The starting design was a nanobody set against a bacterial DUF4304 domain-containing protein.

Target: MTLCSDTSQGEHLTIPRKKAIPDEVREEVERIVSKFNRKMFRNSGIAYSTQYKGKYLYLKRNEHGKPGPICRLTYTGEMDAWEFAIYKYSANGYDPDEWFFPGVNKVDGTIKGAMLAGLEAYPV

Starting nanobody: QVQLVESGGGLVQAGGSLRLSCAASRRISDFKDMAWFRQAPGKEREFVAKIDIKTDETTYGDSVKGRFTISRDKGKNTVYLQMDSLKPEDTAVYYCAARVSRSDDRLKGFTIYWGQGTQVTVSS

Predicted structure:
Amino acid sequence: MTLCSDTSQGEHLTIPRKKAIPDEVREEVERIVSKFNRKMFRNSGIAYSTQYKGKYLYLKRNEHGKPGPICRLTYTGEMDAWEFAIYKYSANGYDPDEWFFPGVNKVDGTIKGAMLAGLEAYPV
Amino acid sequence: QVQLVESGGGLVQAGGSLRLSCAASRRISDFKDMAWFRQAPGKEREFVAKIDIKTDETTYGDSVKGRFTISRDKGKNTVYLQMDSLKPEDTAVYYCAARVSRSDDRLKGFTIYWGQGTQVTVSS
Repeated sequence: MTLCSDTSQGEHLTIPRKKAIPDEVREEVERIVSKFNRKMFRNSGIAYSTQYKGKYLYLKRNEHGKPGPICRLTYTGEMDAWEFAIYKYSANGYDPDEWFFPGVNKVDGTIKGAMLAGLEAYPV
Repeated sequence: QVQLVESGGGLVQAGGSLRLSCAASRRISDFKDMAWFRQAPGKEREFVAKIDIKTDETTYGDSVKGRFTISRDKGKNTVYLQMDSLKPEDTAVYYCAARVSRSDDRLKGFTIYWGQGTQVTVSS
């Protein structure tokens, strides 16, 4: 942003504020999650779902109509560099520093890795 | 992307010492921390030691406190695990791991890069 921007009457070009997680990224995430659900949870009443807020992607899992938080991902600009935080029921929140959960070895920056980590940490 | 390569594993008699090295494919100055984990056959992957890259603060698993030391050289992209007073129970594949975050906000999360592992075998 230039500090010398024109303050005159003719507001001319406004650069739209970019979504923190762009629509094309959200579309790719939804494709990955849908594929995972089909492969891993076919006919089971279980599915991961997504919730976007700012640069956060929350992965939740609906288990027979009972939704529960699993993990939070932070978009950093690349599909292989999502930043992971596991949900901890003991803390009622996401812990970005927690190393000690089953499935940590699946955390690799990808959406699939996050869902695998979540499945191991919180088995169905 | 980060590649981690472990070296220094091998066969050693109980009471002996080994020094493991982990070389990162790029500078580690912007990593959150680096750690060693280990996995013995039939067991879950176990935390061994961690070094915070900014502060050099170290943390150890209870089973290795006082015997193992994690360290790094300032200005290098290599982390070390000095293992002294080795016991047969230390036999495992040792994995180097790096937690990386692009965000300045340390509460956002991380991704993990894992090495391939190096075998340590301690004979009685």

Residues are numbered sequentially along each chain, without an antibody numbering scheme. All structures and effects described here are computed predictions, plausible but untested by experiment.

CDR3 made most of the contacts, running along the target's Arg72, Thr74, Glu83 and Phe84 and reaching its loop around Asp97. The target's Trp99 lay against the binder's Ala35, Phe37, Ala97, Arg99 and Ile112. In the binder's framework, Phe47 met target Phe100, and Trp114 met target Val104 and Asn105. Each variant carried binder mutations made on the baseline, the best design up to that point.

## Variant 1

Ser101→Gly, Leu107→Ile, Gly109→Ser and Ile112→Leu, all in CDR3, were predicted to bind far worse. The binder's Ser101 had hydrogen-bonded to target Glu83, which a glycine side chain cannot do, and its Ile112 had rested on target Trp99 and Val107. No reliable bound arrangement emerged, and no single mutation could be blamed.

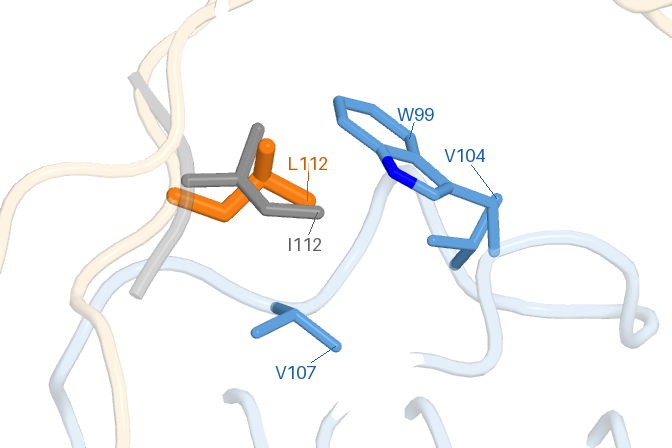
Ile112→Leu, overlaid on the baseline pose near target Trp99, Val104 and Val107, with the old side chain gray, the new one orange and target residues blue. These views use one predicted model apiece and draw its polar contacts as dashes; some don't hold up in repeat predictions, and the text doesn't count them.

## Variant 2

Asp33→Met in CDR1 made predicted binding much weaker. The aspartate had only grazed target Trp99, and the variant's placement was uncertain, so the contacts did not explain the loss.

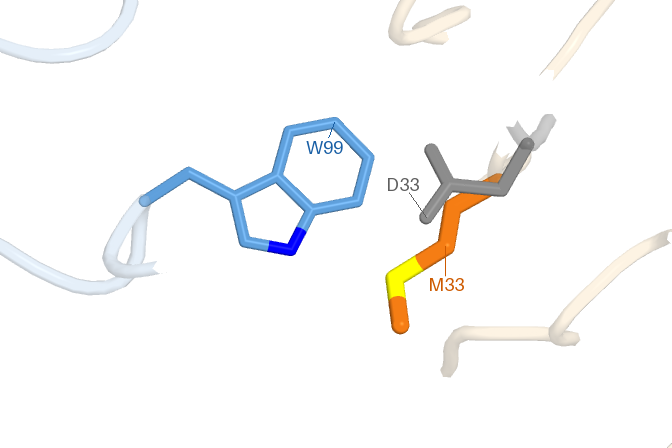
Asp33→Met beside target Trp99.

## Variant 3

Ala35→Gly in CDR1, with Ser101→Tyr, Leu107→Phe and Phe110→Met in CDR3, was expected to hurt greatly. The binder's Ala35 had touched target Trp99, and its Phe110 had lain against target Pro96 and Asp97. Trimming one and replacing the other's ring may have loosened both contacts, but no dependable pose showed this.

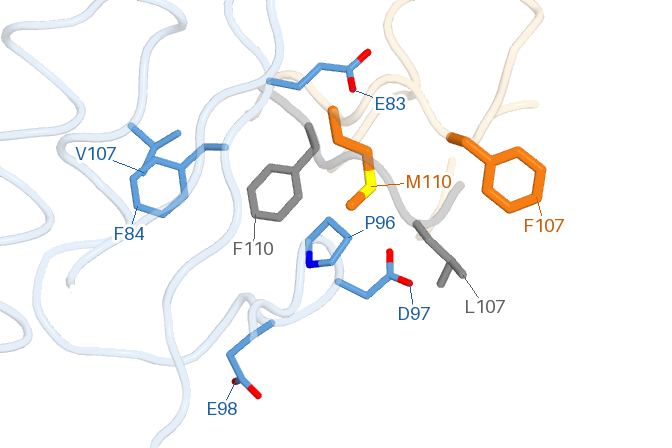
Phe110→Met and Leu107→Phe near target Phe84, Pro96 and Asp97.

## Variant 4

With Val100→Lys, Ser101→Lys, Lys108→Arg and Gly109→Glu in CDR3, the modelled interaction got much weaker. Two side chains that had formed hydrogen bonds were replaced: Ser101, to target Glu83, and Lys108, to target Tyr56. Four long, charged residues may have crowded the loop, although the complex was too uncertain to tell.

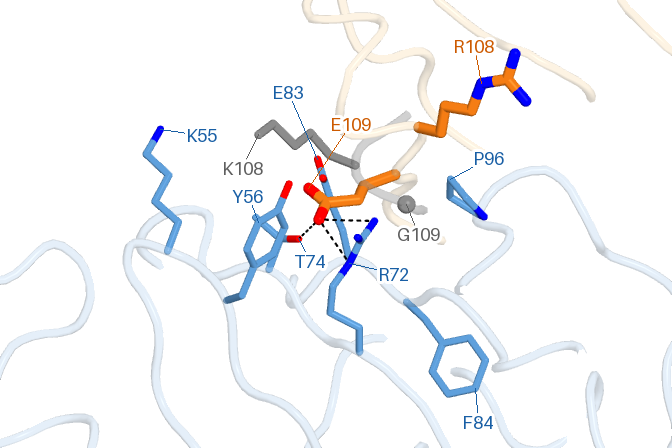
Lys108→Arg and Gly109→Glu near target Lys55, Tyr56 and Glu83.

## Variant 5

Arg99→Tyr in CDR3 was predicted to diminish binding sharply, leaving no credible pose. The arginine had formed a salt bridge and a hydrogen bond with target Asp97 while lying against target Trp99. A rigid, neutral ring probably suited this acidic loop less than a flexible, positive side chain.

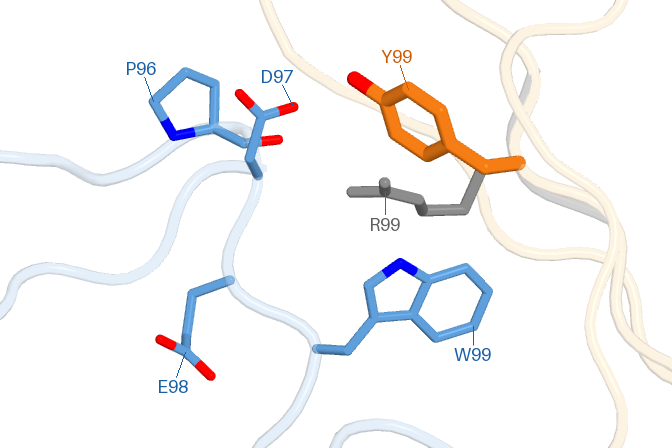
Arg99→Tyr, overlaid on the baseline pose near target Asp97 and Trp99.

## Variant 6

Ser101→Ala, Ser103→Lys, Leu107→Pro and Phe110→Trp in CDR3 gave far weaker predicted binding. Alanine removed the hydroxyl that had bonded to target Glu83, and tryptophan put a larger ring at the contact with target Pro96. Either might have mattered, but the variant could not be placed reliably.

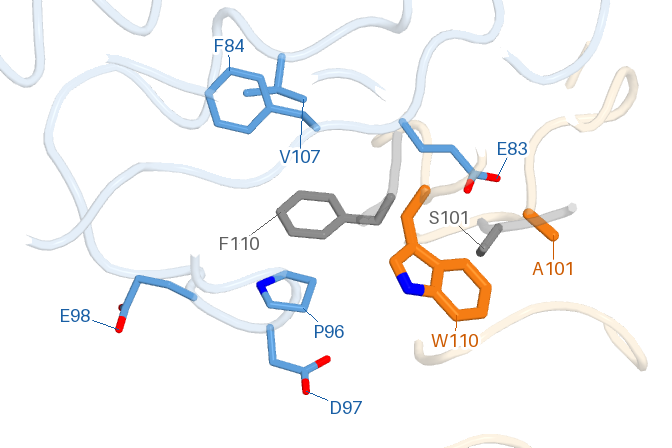
Phe110→Trp and Ser101→Ala, overlaid on the baseline pose near target Glu83, Phe84 and Pro96.

## Variant 7

Phe110→Lys in CDR3 was expected to hurt badly. The phenylalanine had paired backbone to backbone with target Phe84 and covered target Pro96 and Asp97. Lysine found no settled pose despite the nearby acids, suggesting that the ring mattered more than a complementary charge.

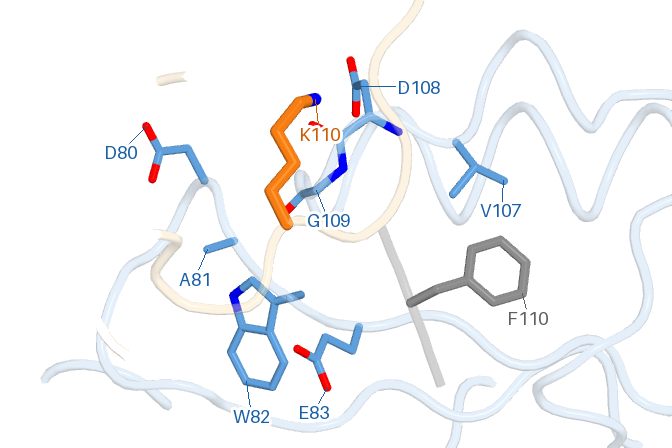
Phe110→Lys, overlaid on the baseline pose near target Trp82, Glu83 and Val107.

## Variant 8

Asp33→Ile in CDR1, with Ser101→Tyr, Arg102→Val and Thr111→His in CDR3, was predicted to bind much worse. The binder's Arg102 had contacted target Thr76 and its Ser101 target Glu83, while the other two residues had scarcely met the target. With no trustworthy pose, the cause stayed open.

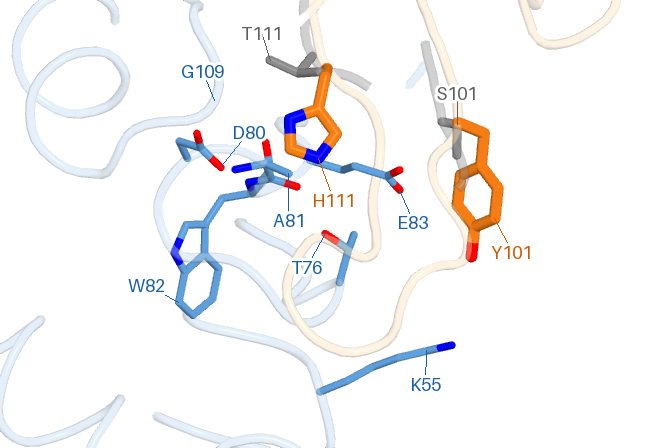
Thr111→His and Ser101→Tyr, overlaid on the baseline pose near target Thr76, Trp82 and Glu83.

## Variant 9

Phe110→Leu in CDR3 greatly weakened the modelled interaction, and the binder's position became uncertain. Leucine kept the hydrophobic character but lacked the flat face that had met target Pro96. Aromatic rings stack well on proline, so greasiness alone was probably insufficient.

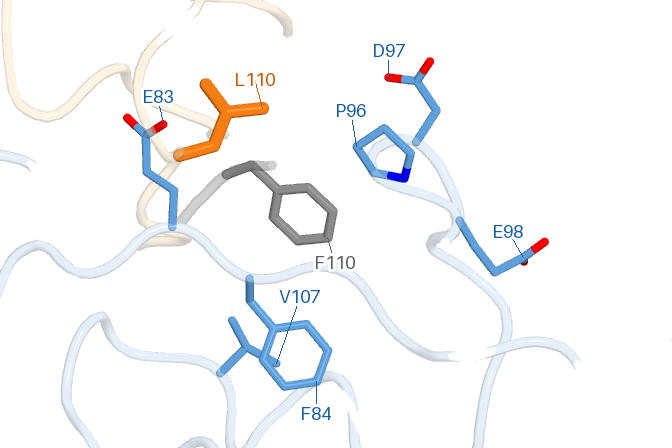
Phe110→Leu, overlaid on the baseline pose near target Phe84, Pro96 and Asp97.

## Variant 10

For Lys108→Ile, Gly109→Pro, Phe110→Leu and Ile112→Glu in CDR3, predicted binding was far weaker, with no convincing pose. The leucine had been costly on its own. Isoleucine also could not keep the hydrogen bond to target Tyr56, and glutamate brought charge to a nonpolar contact with target Trp99 and Val107.

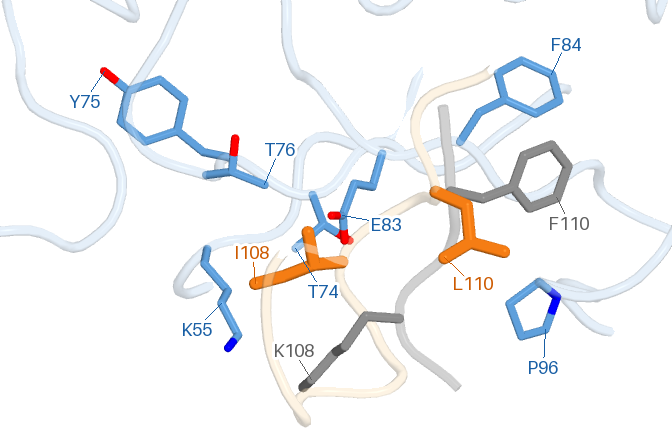
Lys108→Ile and Phe110→Leu, overlaid on the baseline pose near target Thr74, Glu83 and Phe84.

## Variant 11

Lys108→Asp in CDR3 was predicted to boost binding greatly and became the baseline. The aspartate kept hydrogen bonds to target Tyr56 and Thr74, packed against that threonine and added a salt bridge to target Lys55. Offering this lysine an opposite charge plausibly outweighed the closeness of target Glu83 and the lost backbone bond to target Arg72.

Elsewhere, the binder's Phe110 extended its contact to target Glu98 and Trp99. Its Ala97 lost touch with that tryptophan, and its Arg99 lost the salt bridge to target Asp97.

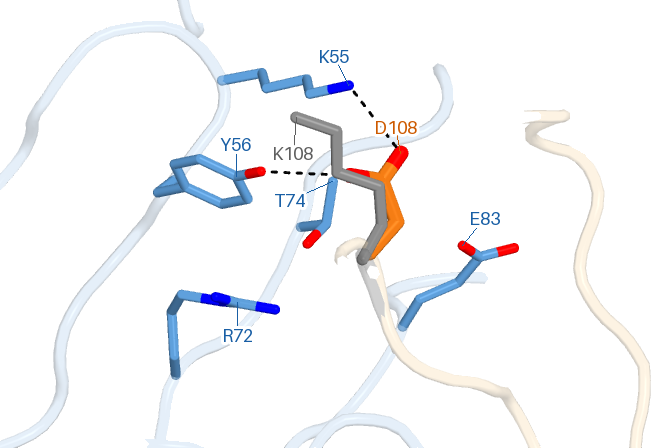
Lys108→Asp near target Lys55, Tyr56, Thr74 and Glu83.

## Variant 12

Arg99→Lys in CDR3 was predicted to bind better and was carried forward. Like arginine, lysine hydrogen-bonded to the backbone of target Asp97 and lay against target Trp99. The unchanged contacts did not explain the gain, though both residues offered the positive charge that tyrosine had lacked.

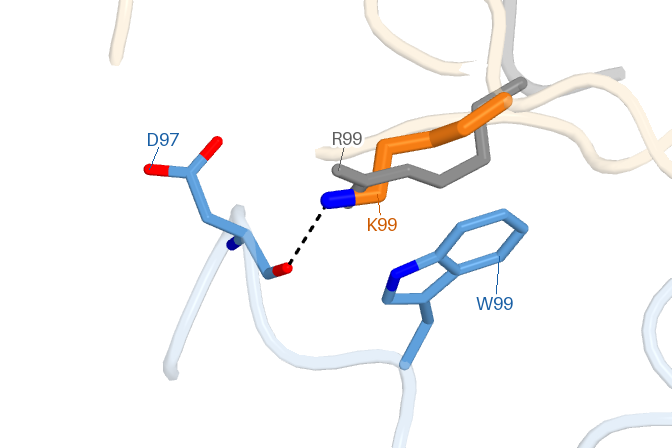
Arg99→Lys beside target Asp97 and Trp99.

## Variant 13

Phe110→Met in CDR3 made the modelled interaction far weaker, with no well-defined pose. By now the ring had spanned target Pro96 through Trp99. Flexible methionine, like leucine and lysine, probably could not replace that broad, flat surface.

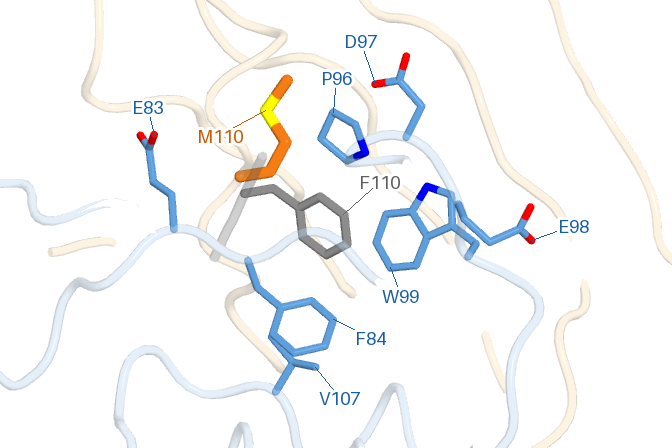
Phe110→Met near target Phe84, Pro96 and Trp99.

## Variant 14

Ser101→His, Arg102→Leu, Ser103→Thr and Arg106→Pro in CDR3 were together expected to help, and all entered the baseline. Histidine gave up the serine's hydrogen bond to target Glu83, but Thr103 bonded to that glutamate through both side chain and backbone and touched target Thr76. Leu102 kept its backbone bond to Glu83 and added packing against target Ala81 and Glu83. Pro106, like the arginine, only brushed target Pro96.

The binder's Thr111 switched its hydrogen bond from target Trp82 to target Gly109, and its Lys32 lost a salt bridge to target Asp97. A closer fit around Glu83 may explain the gain, but no mutation was isolated.

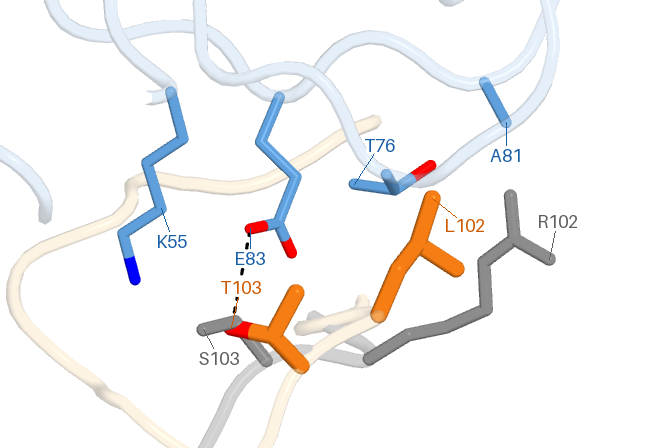
Arg102→Leu and Ser103→Thr near target Thr76, Ala81 and Glu83.

## Variant 15

Asp104→Gly in CDR3 left predicted binding about the same and was not kept. Neither residue made lasting contact with the target, consistent with a position that contributed little.

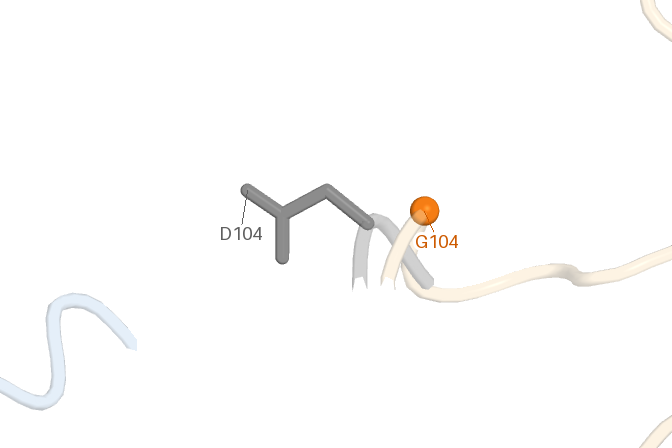
Asp104→Gly, with no target residue close enough to be drawn.

## Variant 16

Lys32→Tyr in CDR1, with Leu102→Arg, Asp108→Ser and Thr111→Ile in CDR3, was predicted to bind worse. The binder's Ser108 gained a hydrogen bond to target Glu83 but lost the links to target Lys55 and Tyr56. Its Arg102 gave up packing on target Ala81 and Glu83, which Ile111 took over while losing the threonine's bond to target Gly109. Tyr32 made no stable contact. The missing salt bridge was a likely but unproven contributor.

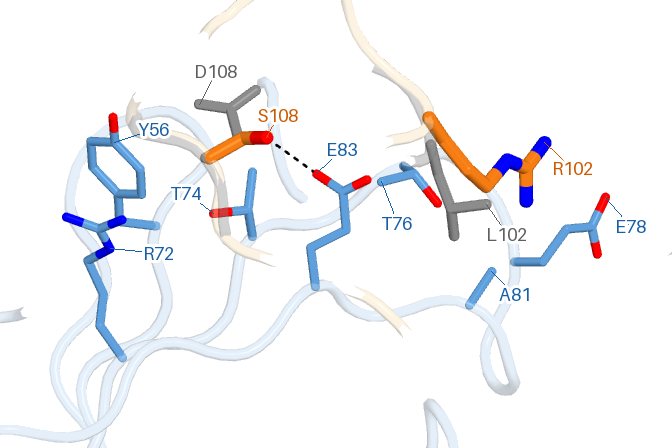
Asp108→Ser and Leu102→Arg near target Tyr56, Thr74, Ala81 and Glu83.

## Variant 17

Thr103→Asn in CDR3 made little difference to predicted binding, so threonine stayed. Asparagine traded the side-chain hydrogen bond to target Glu83 for one to the backbone of target Tyr75, while keeping the contact with target Thr76 and the backbone bond to Glu83. The exchange appeared roughly even.

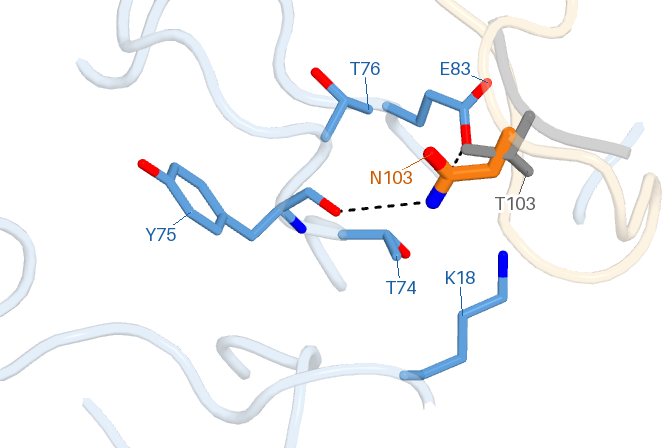
Thr103→Asn near target Tyr75, Thr76 and Glu83.

## The resulting design

The best design was variant 14, carrying Arg99→Lys, Ser101→His, Arg102→Leu, Ser103→Thr, Arg106→Pro and Lys108→Asp. It was predicted to bind far better than the start, with a well-defined interface in which the binder's Lys99 also formed a salt bridge to target Asp97.

Final nanobody: QVQLVESGGGLVQAGGSLRLSCAASRRISDFKDMAWFRQAPGKEREFVAKIDIKTDETTYGDSVKGRFTISRDKGKNTVYLQMDSLKPEDTAVYYCAAKVHLTDDPLDGFTIYWGQGTQVTVSS

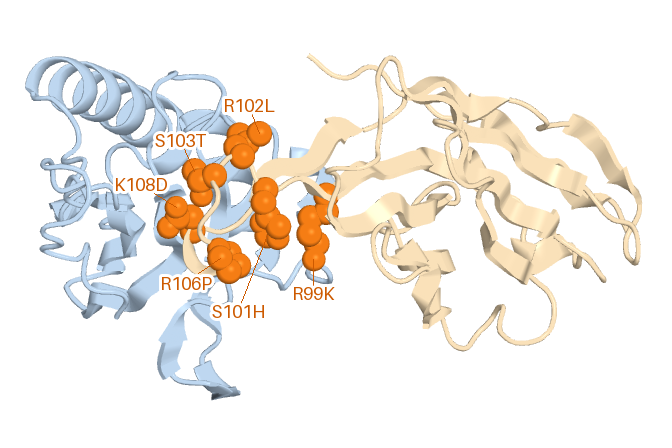
The whole final complex, with the target pale blue, the binder pale orange and side chains that differ from the start as orange spheres.

## What the predictions favor

The predictions favored three CDR3 anchors: aspartate at binder position 108, facing target Lys55 and Tyr56; phenylalanine at 110, covering target Pro96 through Trp99; and a flexible, positive residue at 99, preferably lysine, beside target Asp97. Around target Glu83, they supported backbone hydrogen bonds from binder positions 102 and 103, with threonine or asparagine at 103 and, less certainly, leucine at 102.

The nonpolar contacts of binder Ala35, Phe37, Phe47, Ile112 and Trp114 with the target surface from Trp99 to Val107 persisted, though none was tested alone. Binder position 104 tolerated glycine. The predictions argued against lysine at binder position 108, lysine, leucine or methionine at 110, tyrosine at 99 and methionine at 33, where even a marginal contact did not make the position safe to change.